Substitutions in a minibinder against a PilT protein domain protein

The target was a PilT protein domain protein from Sphingobacteriaceae.

Target sequence: MDSKVFLDANFLLDFLLKRKGYDIAFQLLSLAQKRKIKAFTNPSIIQTISFYLQKNFDPTISKVLLLELLKILTIVETDQETILNALNSPIKDIEDAIHYYTVLKHQLDYLITNDIDFLKLDSSLISIKTPTDFLKLFQD

Starting binder sequence: MITKEELEKALKEHARNNAEEFPEEPRKALMEPMKFLGILTEEEAEKMGRILAEVVEEALRERQ

Predicted complex (target, then binder):
Amino acid sequence: MDSKVFLDANFLLDFLLKRKGYDIAFQLLSLAQKRKIKAFTNPSIIQTISFYLQKNFDPTISKVLLLELLKILTIVETDQETILNALNSPIKDIEDAIHYYTVLKHQLDYLITNDIDFLKLDSSLISIKTPTDFLKLFQD
Amino acid sequence: MITKEELEKALKEHARNNAEEFPEEPRKALMEPMKFLGILTEEEAEKMGRILAEVVEEALRERQ
């Protein structure tokens, strides 16, 4: 039974731009590439990482990177109901709330982040882990 | 579909236009995710790295 894992923009940028978190992102994406987990993201995150990719590379390079990345990620959609639920929630950061409720709507198991405030929302409903802590689950 | 020829052209153009910000480390940093994603093989990435290094050197000489 494969864990369903939602990946945010900073995680994907750490990989695509070889930032500080690259090695950990590489390991997690390797699990997805080997189909040991099912990795997900959403259209707004693709738009965000596209903006930052194009600050670093021309569109041809950015498109190749994104096209190949999307062979190992699945897009989940965020509808109006999900956004309204997020906006009515007590979660202060609107983007985090939208991601949280997107994960709930699609019944994903994990949300991966390094955001300290987002990590506090960890619960039995959604397991919210750093990439490092998530990987520990597979090393045991 | 973007061909490997189109990708090579884009990489060379990027290296030429951004030569001062594209020394060895940024070039290697770009090759690693490309290898992971299967865009380039190990051999292709090594060859591309050498090609881009020459492009950067030529671009920097032309600015002198």
């Amino acid at each position: 039974m494969d864990s369903k894992v939602f990946l945010d923009a900073n995680f994907l940028l750490d990989f695509l731009l070889k930032r500080k978190g690259y090695d950990i992102a590489f390991q997690l994406l390797s699990l997805a590439q080997k189909r040991k987990i099912k990795a997900f993201t959403n259209p707004s995150i693709i738009q965000t990482i596209s903006f930052y990719l194009q600050k670093n590379f021309d569109p041809t390079i950015s498109k190749v990177l994104l096209l190949e990345l999307l062979k190992i990620l699945t897009i989940v959609e965020t509808d109006q109901e999900t956004i309204l639920n997020a906006l009515n929630s007590p979660i202060k950061d609107i983007e985090d709330a939208i991601h949280y409720y997107t994960v709930l709507k699609h019944q994903l198991d994990y949300l991966i982040t390094n955001d300290i405030d987002f990590l506090k929302l960890d619960s039995s409903l959604i397991s919210i882990k750093t990439p490092t802590d998530f990987l520990k689950l597979f090393q045991d | 579909m973007i061909t490997k020829e189109e990708l090579e052209k884009a990489l060379k153009e990027h290296a030429r236009n951004n030569a001062e910000e594209f020394p060895e480390e940024p070039r290697k940093a770009l090759m690693e995710p490309m290898k992971f994603l299967g865009i380039l093989t190990e051999e292709e990435a090594e060859k591309m790295g050498r090609i881009l290094a020459e492009v950067v050197e030529e671009a920097l000489r032309e600015r002198q």

Every structure and binding outcome described here came from a computed prediction, and none was measured.

Round 1 made the substitution P26A in helix 2 of the starting binder, where the proline had no lasting contact with the target. Following P26A, the complex showed improved predicted binding, and the variant became the parent, the best design so far and the basis for further substitutions. Alanine did not engage the target either, so contacts did not explain the gain.

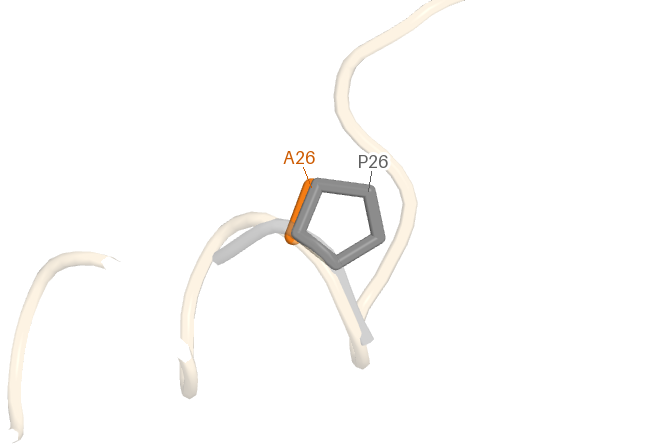
P26A, with the old side chain gray and the new one orange; target residues, blue in close-ups, are too distant to be drawn here. The close-ups each come from a single predicted structure, whose polar contacts are dashed; only those that persist from model to model count as bonds in the text.

Round 2 tried L7Q in helix 1, where the leucine lay against target I61 and V64. As a result of L7Q, predicted affinity decreased sharply. Glutamine reached only V64, and its polar amide was probably a poor replacement for leucine among hydrophobic neighbours.

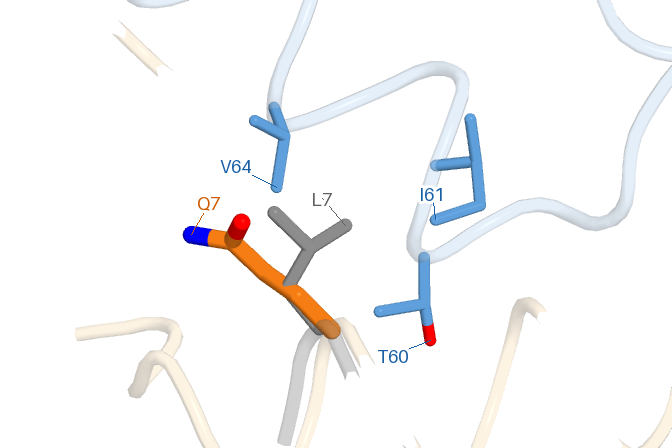
L7Q with target T60, I61 and V64.

Round 3 tried F36Y in helix 2. The phenylalanine nestled among target F15, F26, L29, S30 and Q33, with its backbone hydrogen-bonded to Q33. Given F36Y, modelled binding dropped steeply. Tyrosine still touched target F15, F26 and L29, and it hydrogen-bonded to S30, Q33 and the backbone of L29 and S30. Those bonds apparently did not repay the cost of fitting a hydroxyl into a largely nonpolar pocket.

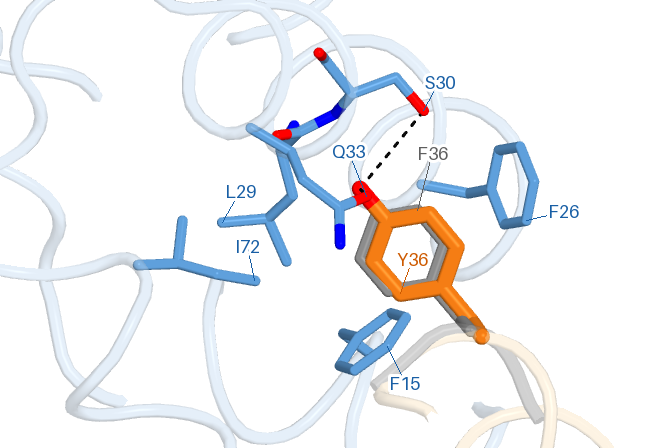
F36Y with target F15, F26, L29, S30 and Q33.

Round 4 tried P33Y in helix 2, where the proline rested on target F15. The P33Y variant was expected to bind far more weakly than the parent. It could not be placed reliably on the target, so its contacts were unknown, but the large ring may have lacked room.

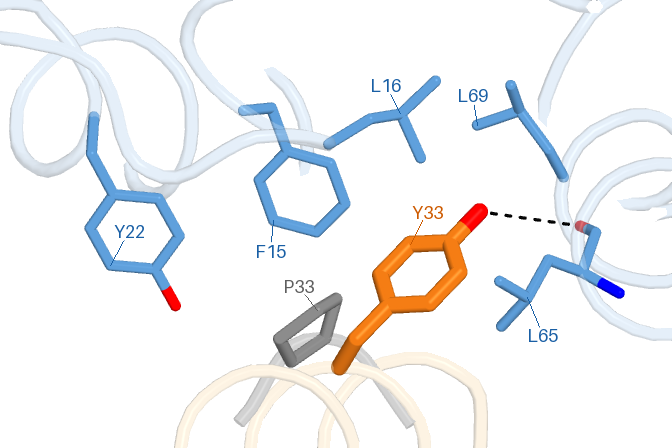
P33Y with target F15, L16, Y22, L65 and L69.

Round 5 tried P33V, replacing the same proline beside target F15. With P33V in place, the binder was predicted to outbind the parent, and the substitution was carried forward. Valine touched both F15 and L16 of the target. Binder L30 and L37 gained contact with target L65, while binder E32 left target K18. A compact hydrophobic side chain seemed to fill a space too tight for tyrosine.

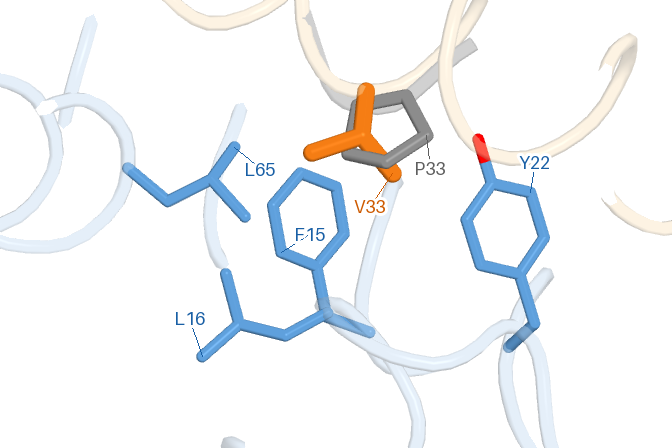
P33V with target F15, L16, Y22 and L65.

Round 6 tried L37N in helix 2, where the leucine sat against target F15, L65, E68 and L69. The model output for L37N was severely impaired binding. No dependable bound arrangement emerged, plausibly because a short polar side chain could not cover this mostly hydrophobic patch.

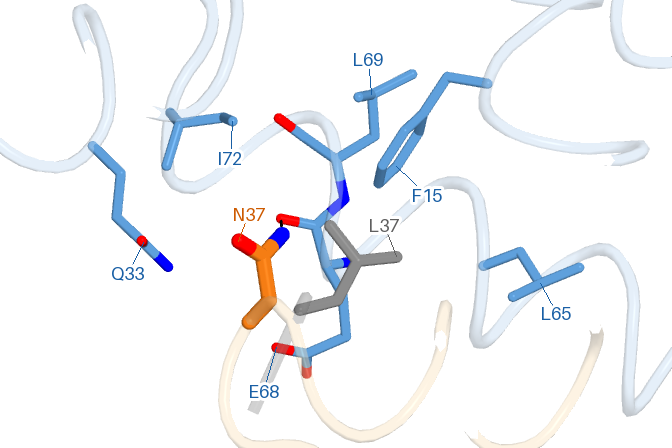
L37N with target F15, L65, E68, L69 and I72.

Round 7 tried E42K in helix 3, where the glutamate made no consistent target contact. Following E42K, the complex showed essentially unchanged predicted binding, and the parent was kept. Lysine also stayed clear of the target, although binder L7 lost touch with target I61. The charge reversal was probably too far from the interface to matter.

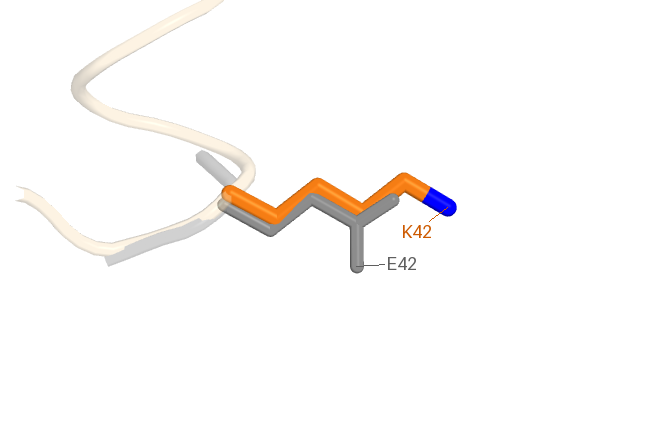
E42K, with no target residue near enough to draw.

Round 8 tried H14Y in helix 1. In the parent, the histidine touched target F57 and I61 and hydrogen-bonded to the backbone of N56. As a result of H14Y, computed affinity decreased. Tyrosine preserved those interactions and also leaned on target N56, so the contacts gave no clear reason for the decline, though its extra bulk may have been awkward.

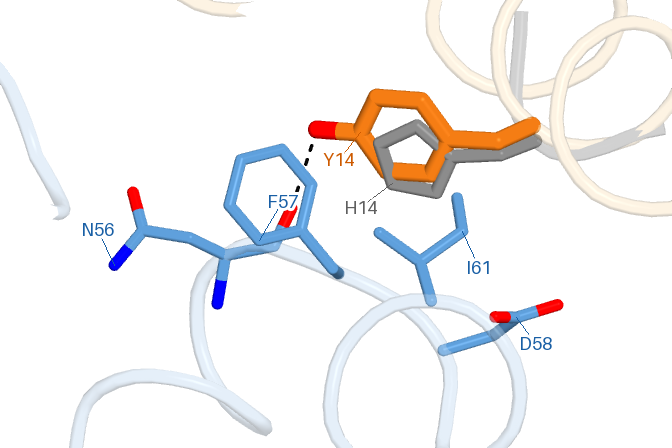
H14Y with target N56, F57, D58 and I61.

Round 9 tried L37V, returning to the helix 2 leucine that met target F15, L65, E68 and L69. Given L37V, predicted binding dropped a long way. Valine reached only F15 and E68, and contacts from binder I2 to target K63 and from binder L7 to target I61 disappeared. Together with L37N, this suggested that the position needed leucine's reach as well as its hydrophobicity.

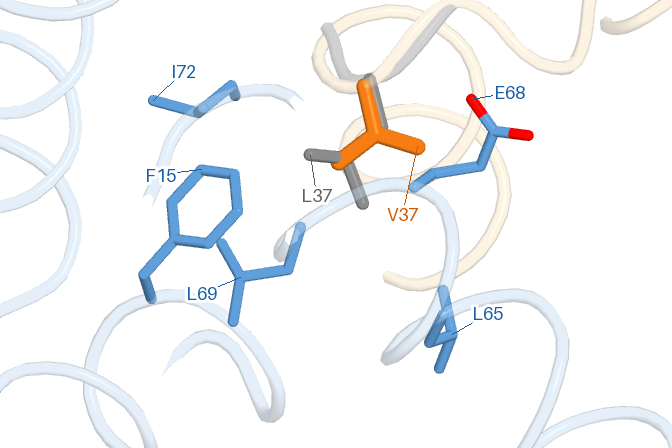
L37V with target F15, L65, E68, L69 and I72.

Round 10 tried H14N, replacing the helix 1 histidine that contacted target N56, F57 and I61. The H14N variant was expected to bind more strongly than the parent, and it became the new parent. Asparagine gave up the N56 bond, kept F57 and I61, and settled against target D58, with hydrogen bonds involving both its own backbone and that of D58. Binder N17 and N18 also bonded to D58, with N17 resting against it. Meanwhile binder I2 lost target T60 and K63, and binder L7 lost target I61. Being smaller than histidine or tyrosine, asparagine probably let this part of the helix close in on the target loop.

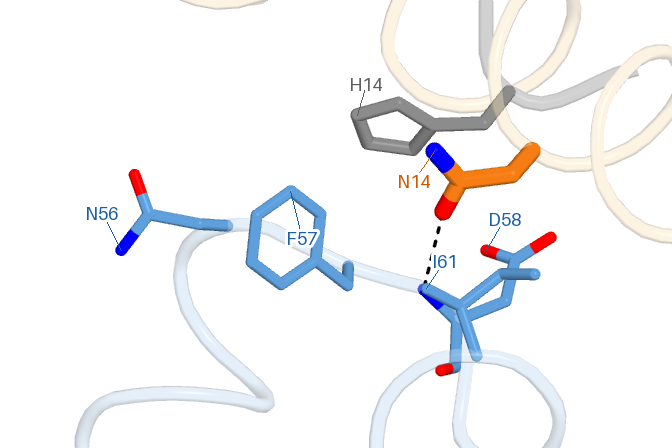
H14N with target N56, F57, D58 and I61.

Round 11 tried K35V in helix 2, where the lysine had no regular partner on the target. With K35V in place, the modelled binder appeared roughly to match the parent, which was retained. Valine found no partner either. A salt bridge formed between binder E32 and target K18 without evident benefit, perhaps because exposed ion pairs often contribute little.

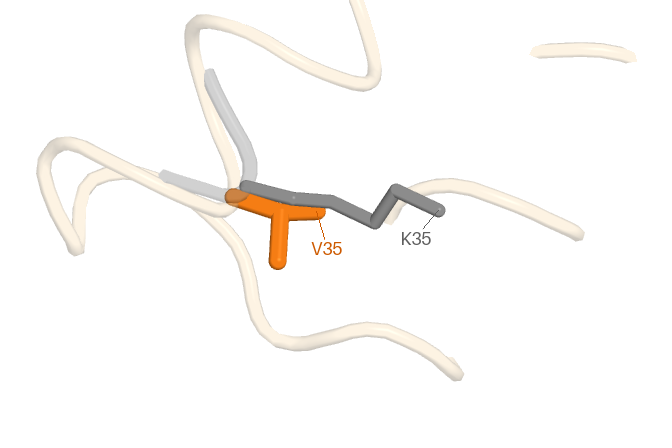
K35V, with no target residue near enough to draw.

Round 12 tried F36L at the helix 2 ring surrounded by target F15, F26, L29, S30 and Q33. The model output for F36L was greatly impaired binding. Leucine touched only F15 and F26, the backbone bond to Q33 was gone, and binder N17 no longer rested against target D58. Leucine likely underfilled a pocket that, judging also from F36Y, suited a plain phenyl ring.

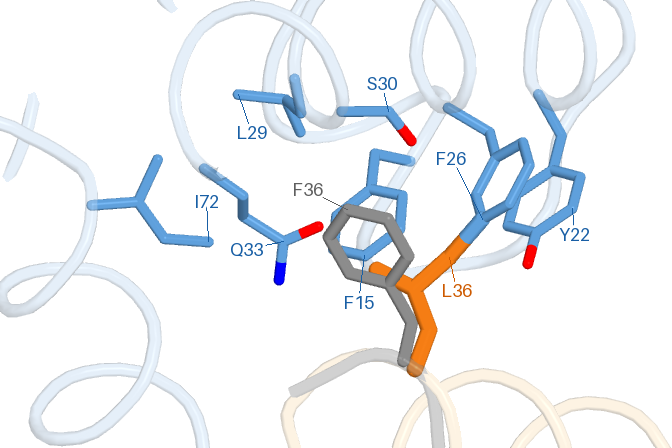
F36L with target F15, F26, L29, S30 and Q33.

Round 13 tried F22D in a binder loop, where the phenylalanine only grazed target F57. Following F22D, the complex showed impaired binding in the prediction. Aspartate held no stable contact, and binder N14 lost its interactions with target D58, although binder I2 and I39 picked up target T60 and L65, respectively. The ring may have helped to position helix 1 despite its marginal contact.

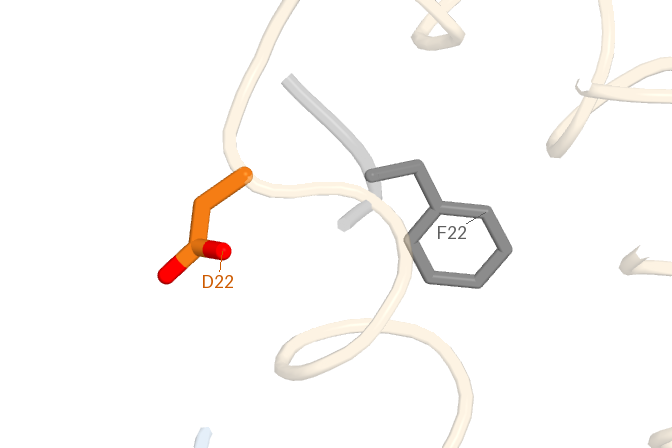
F22D, with the old binder laid onto the new pose and no target residue near enough to draw.

Round 14 tried L30F in helix 2, where the leucine spanned target F57 and L65. As a result of L30F, predicted affinity decreased steeply. Phenylalanine kept both neighbours, and binder I2, A10 and I39 gained target T60, I61 and L65, respectively, but binder N14 came away from target D58. The larger ring possibly shifted the binder at the expense of those hydrogen bonds.

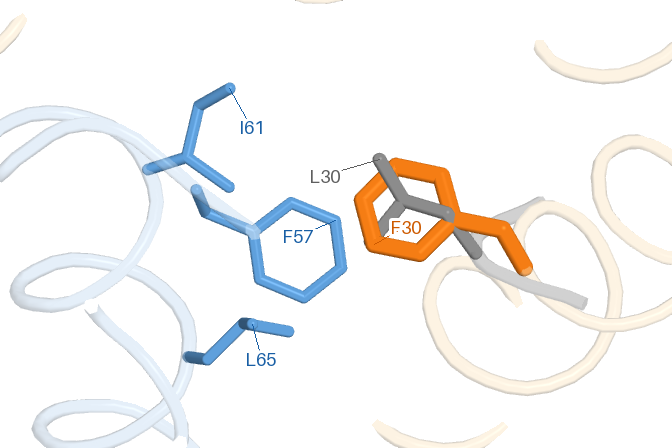
L30F with target F57, I61 and L65.

Round 15 tried N17D in helix 1, where the asparagine touched and hydrogen-bonded to target D58. Given N17D, computed binding dropped. Aspartate disengaged from the target, binder N18 lost its bond to D58, and binder N14 lost part of its hold there. Binder E13 ended up near the like-charged D58, while binder I39 gained target L65. Exchanging a hydrogen-bond donor for a negative charge most likely repelled the target aspartate.

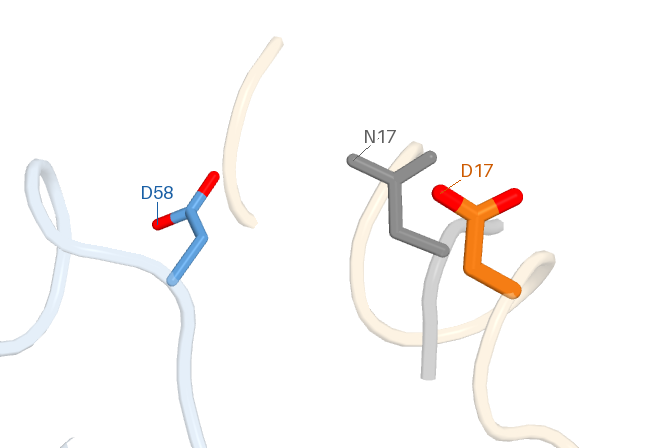
N17D with target D58.

Round 16 tried A10S in helix 1, where the alanine lay against target T60. The A10S variant was expected to bind more weakly than the parent. Serine touched target T60 and I61, binder I2 regained target T60 and K63, and binder L7 regained target I61. However, target D58 lost its interactions with binder N17 and its bond to the backbone of binder N14. Packing near the start of the helix seemed a poor trade for that network.

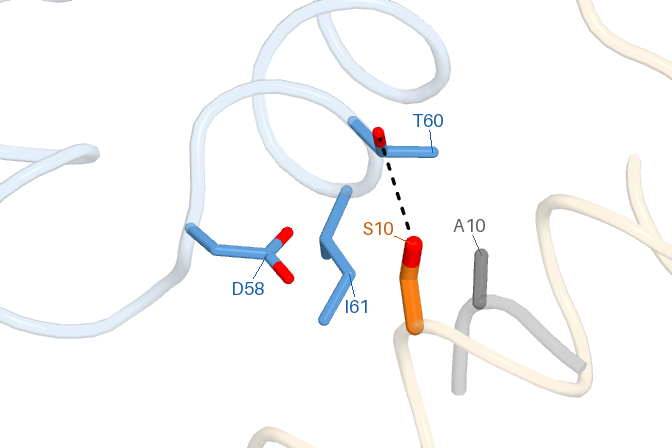
A10S with target D58, T60 and I61.

Round 17 tried L11K in helix 1, where the leucine contacted target I61. With L11K in place, the binder was predicted to underperform the parent by a wide margin. Its placement was too uncertain to assign contacts, but burying a charge against isoleucine was a plausible cause.

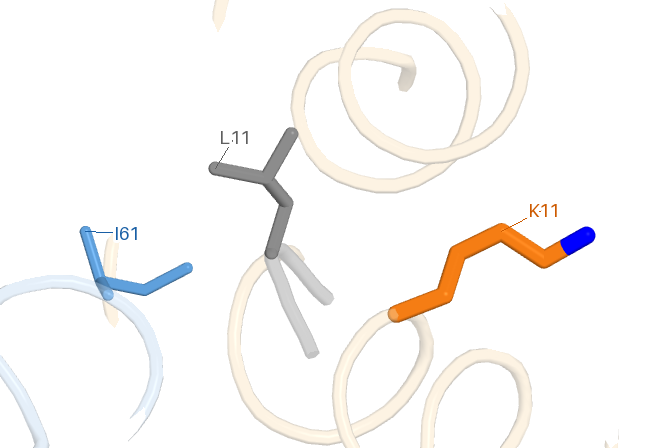
L11K with target I61, the variant laid onto the earlier design's pose.

The best design overall came from round 10 and carried P26A, P33V and H14N. It was predicted to bind far better than the starting binder, with a confidently modelled interface.

Final binder sequence: MITKEELEKALKENARNNAEEFPEEARKALMEVMKFLGILTEEEAEKMGRILAEVVEEALRERQ

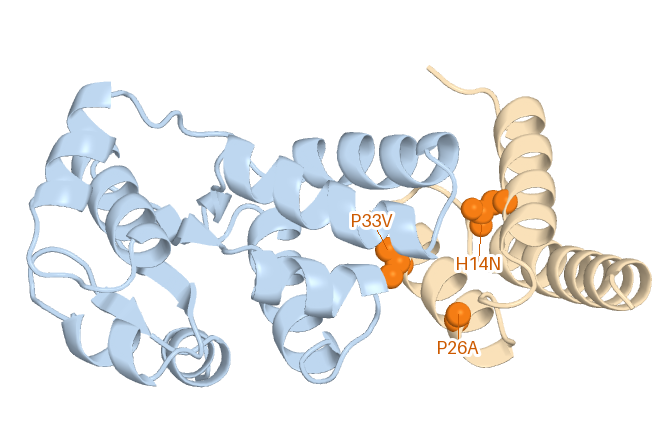
The final complex, with the target pale blue, the binder pale orange and the side chains that differ from the start as orange spheres.

The predictions favored closely sized hydrophobic side chains on binder helix 2, covering the target surface around F15 and L65. On the binder, that meant phenylalanine at 36 over tyrosine or leucine, leucine at 37 over valine or asparagine, valine at 33 over proline or tyrosine, and leucine at 30 over phenylalanine. Alanine was preferred to proline at 26 without any direct contact, while the substitutions at 35 and 42 made little difference.

On binder helix 1, the predictions favored leucine at 11 and alanine at 10 against target I61 and T60. Leucine was also preferred at 7, although it was tested only early and had no persistent target contact in the final design. Farther along, neutral asparagines at binder 14, 17 and 18 supplied hydrogen bonds to target D58, and every variant seen to lose part of that network fared worse, even when it gained contacts elsewhere. The changes to avoid were polar or charged residues at the hydrophobic positions, including binder loop residue 22, oversized rings at binder 14, 30 and 33, smaller side chains at binder 36 and 37, and a negative charge facing target D58.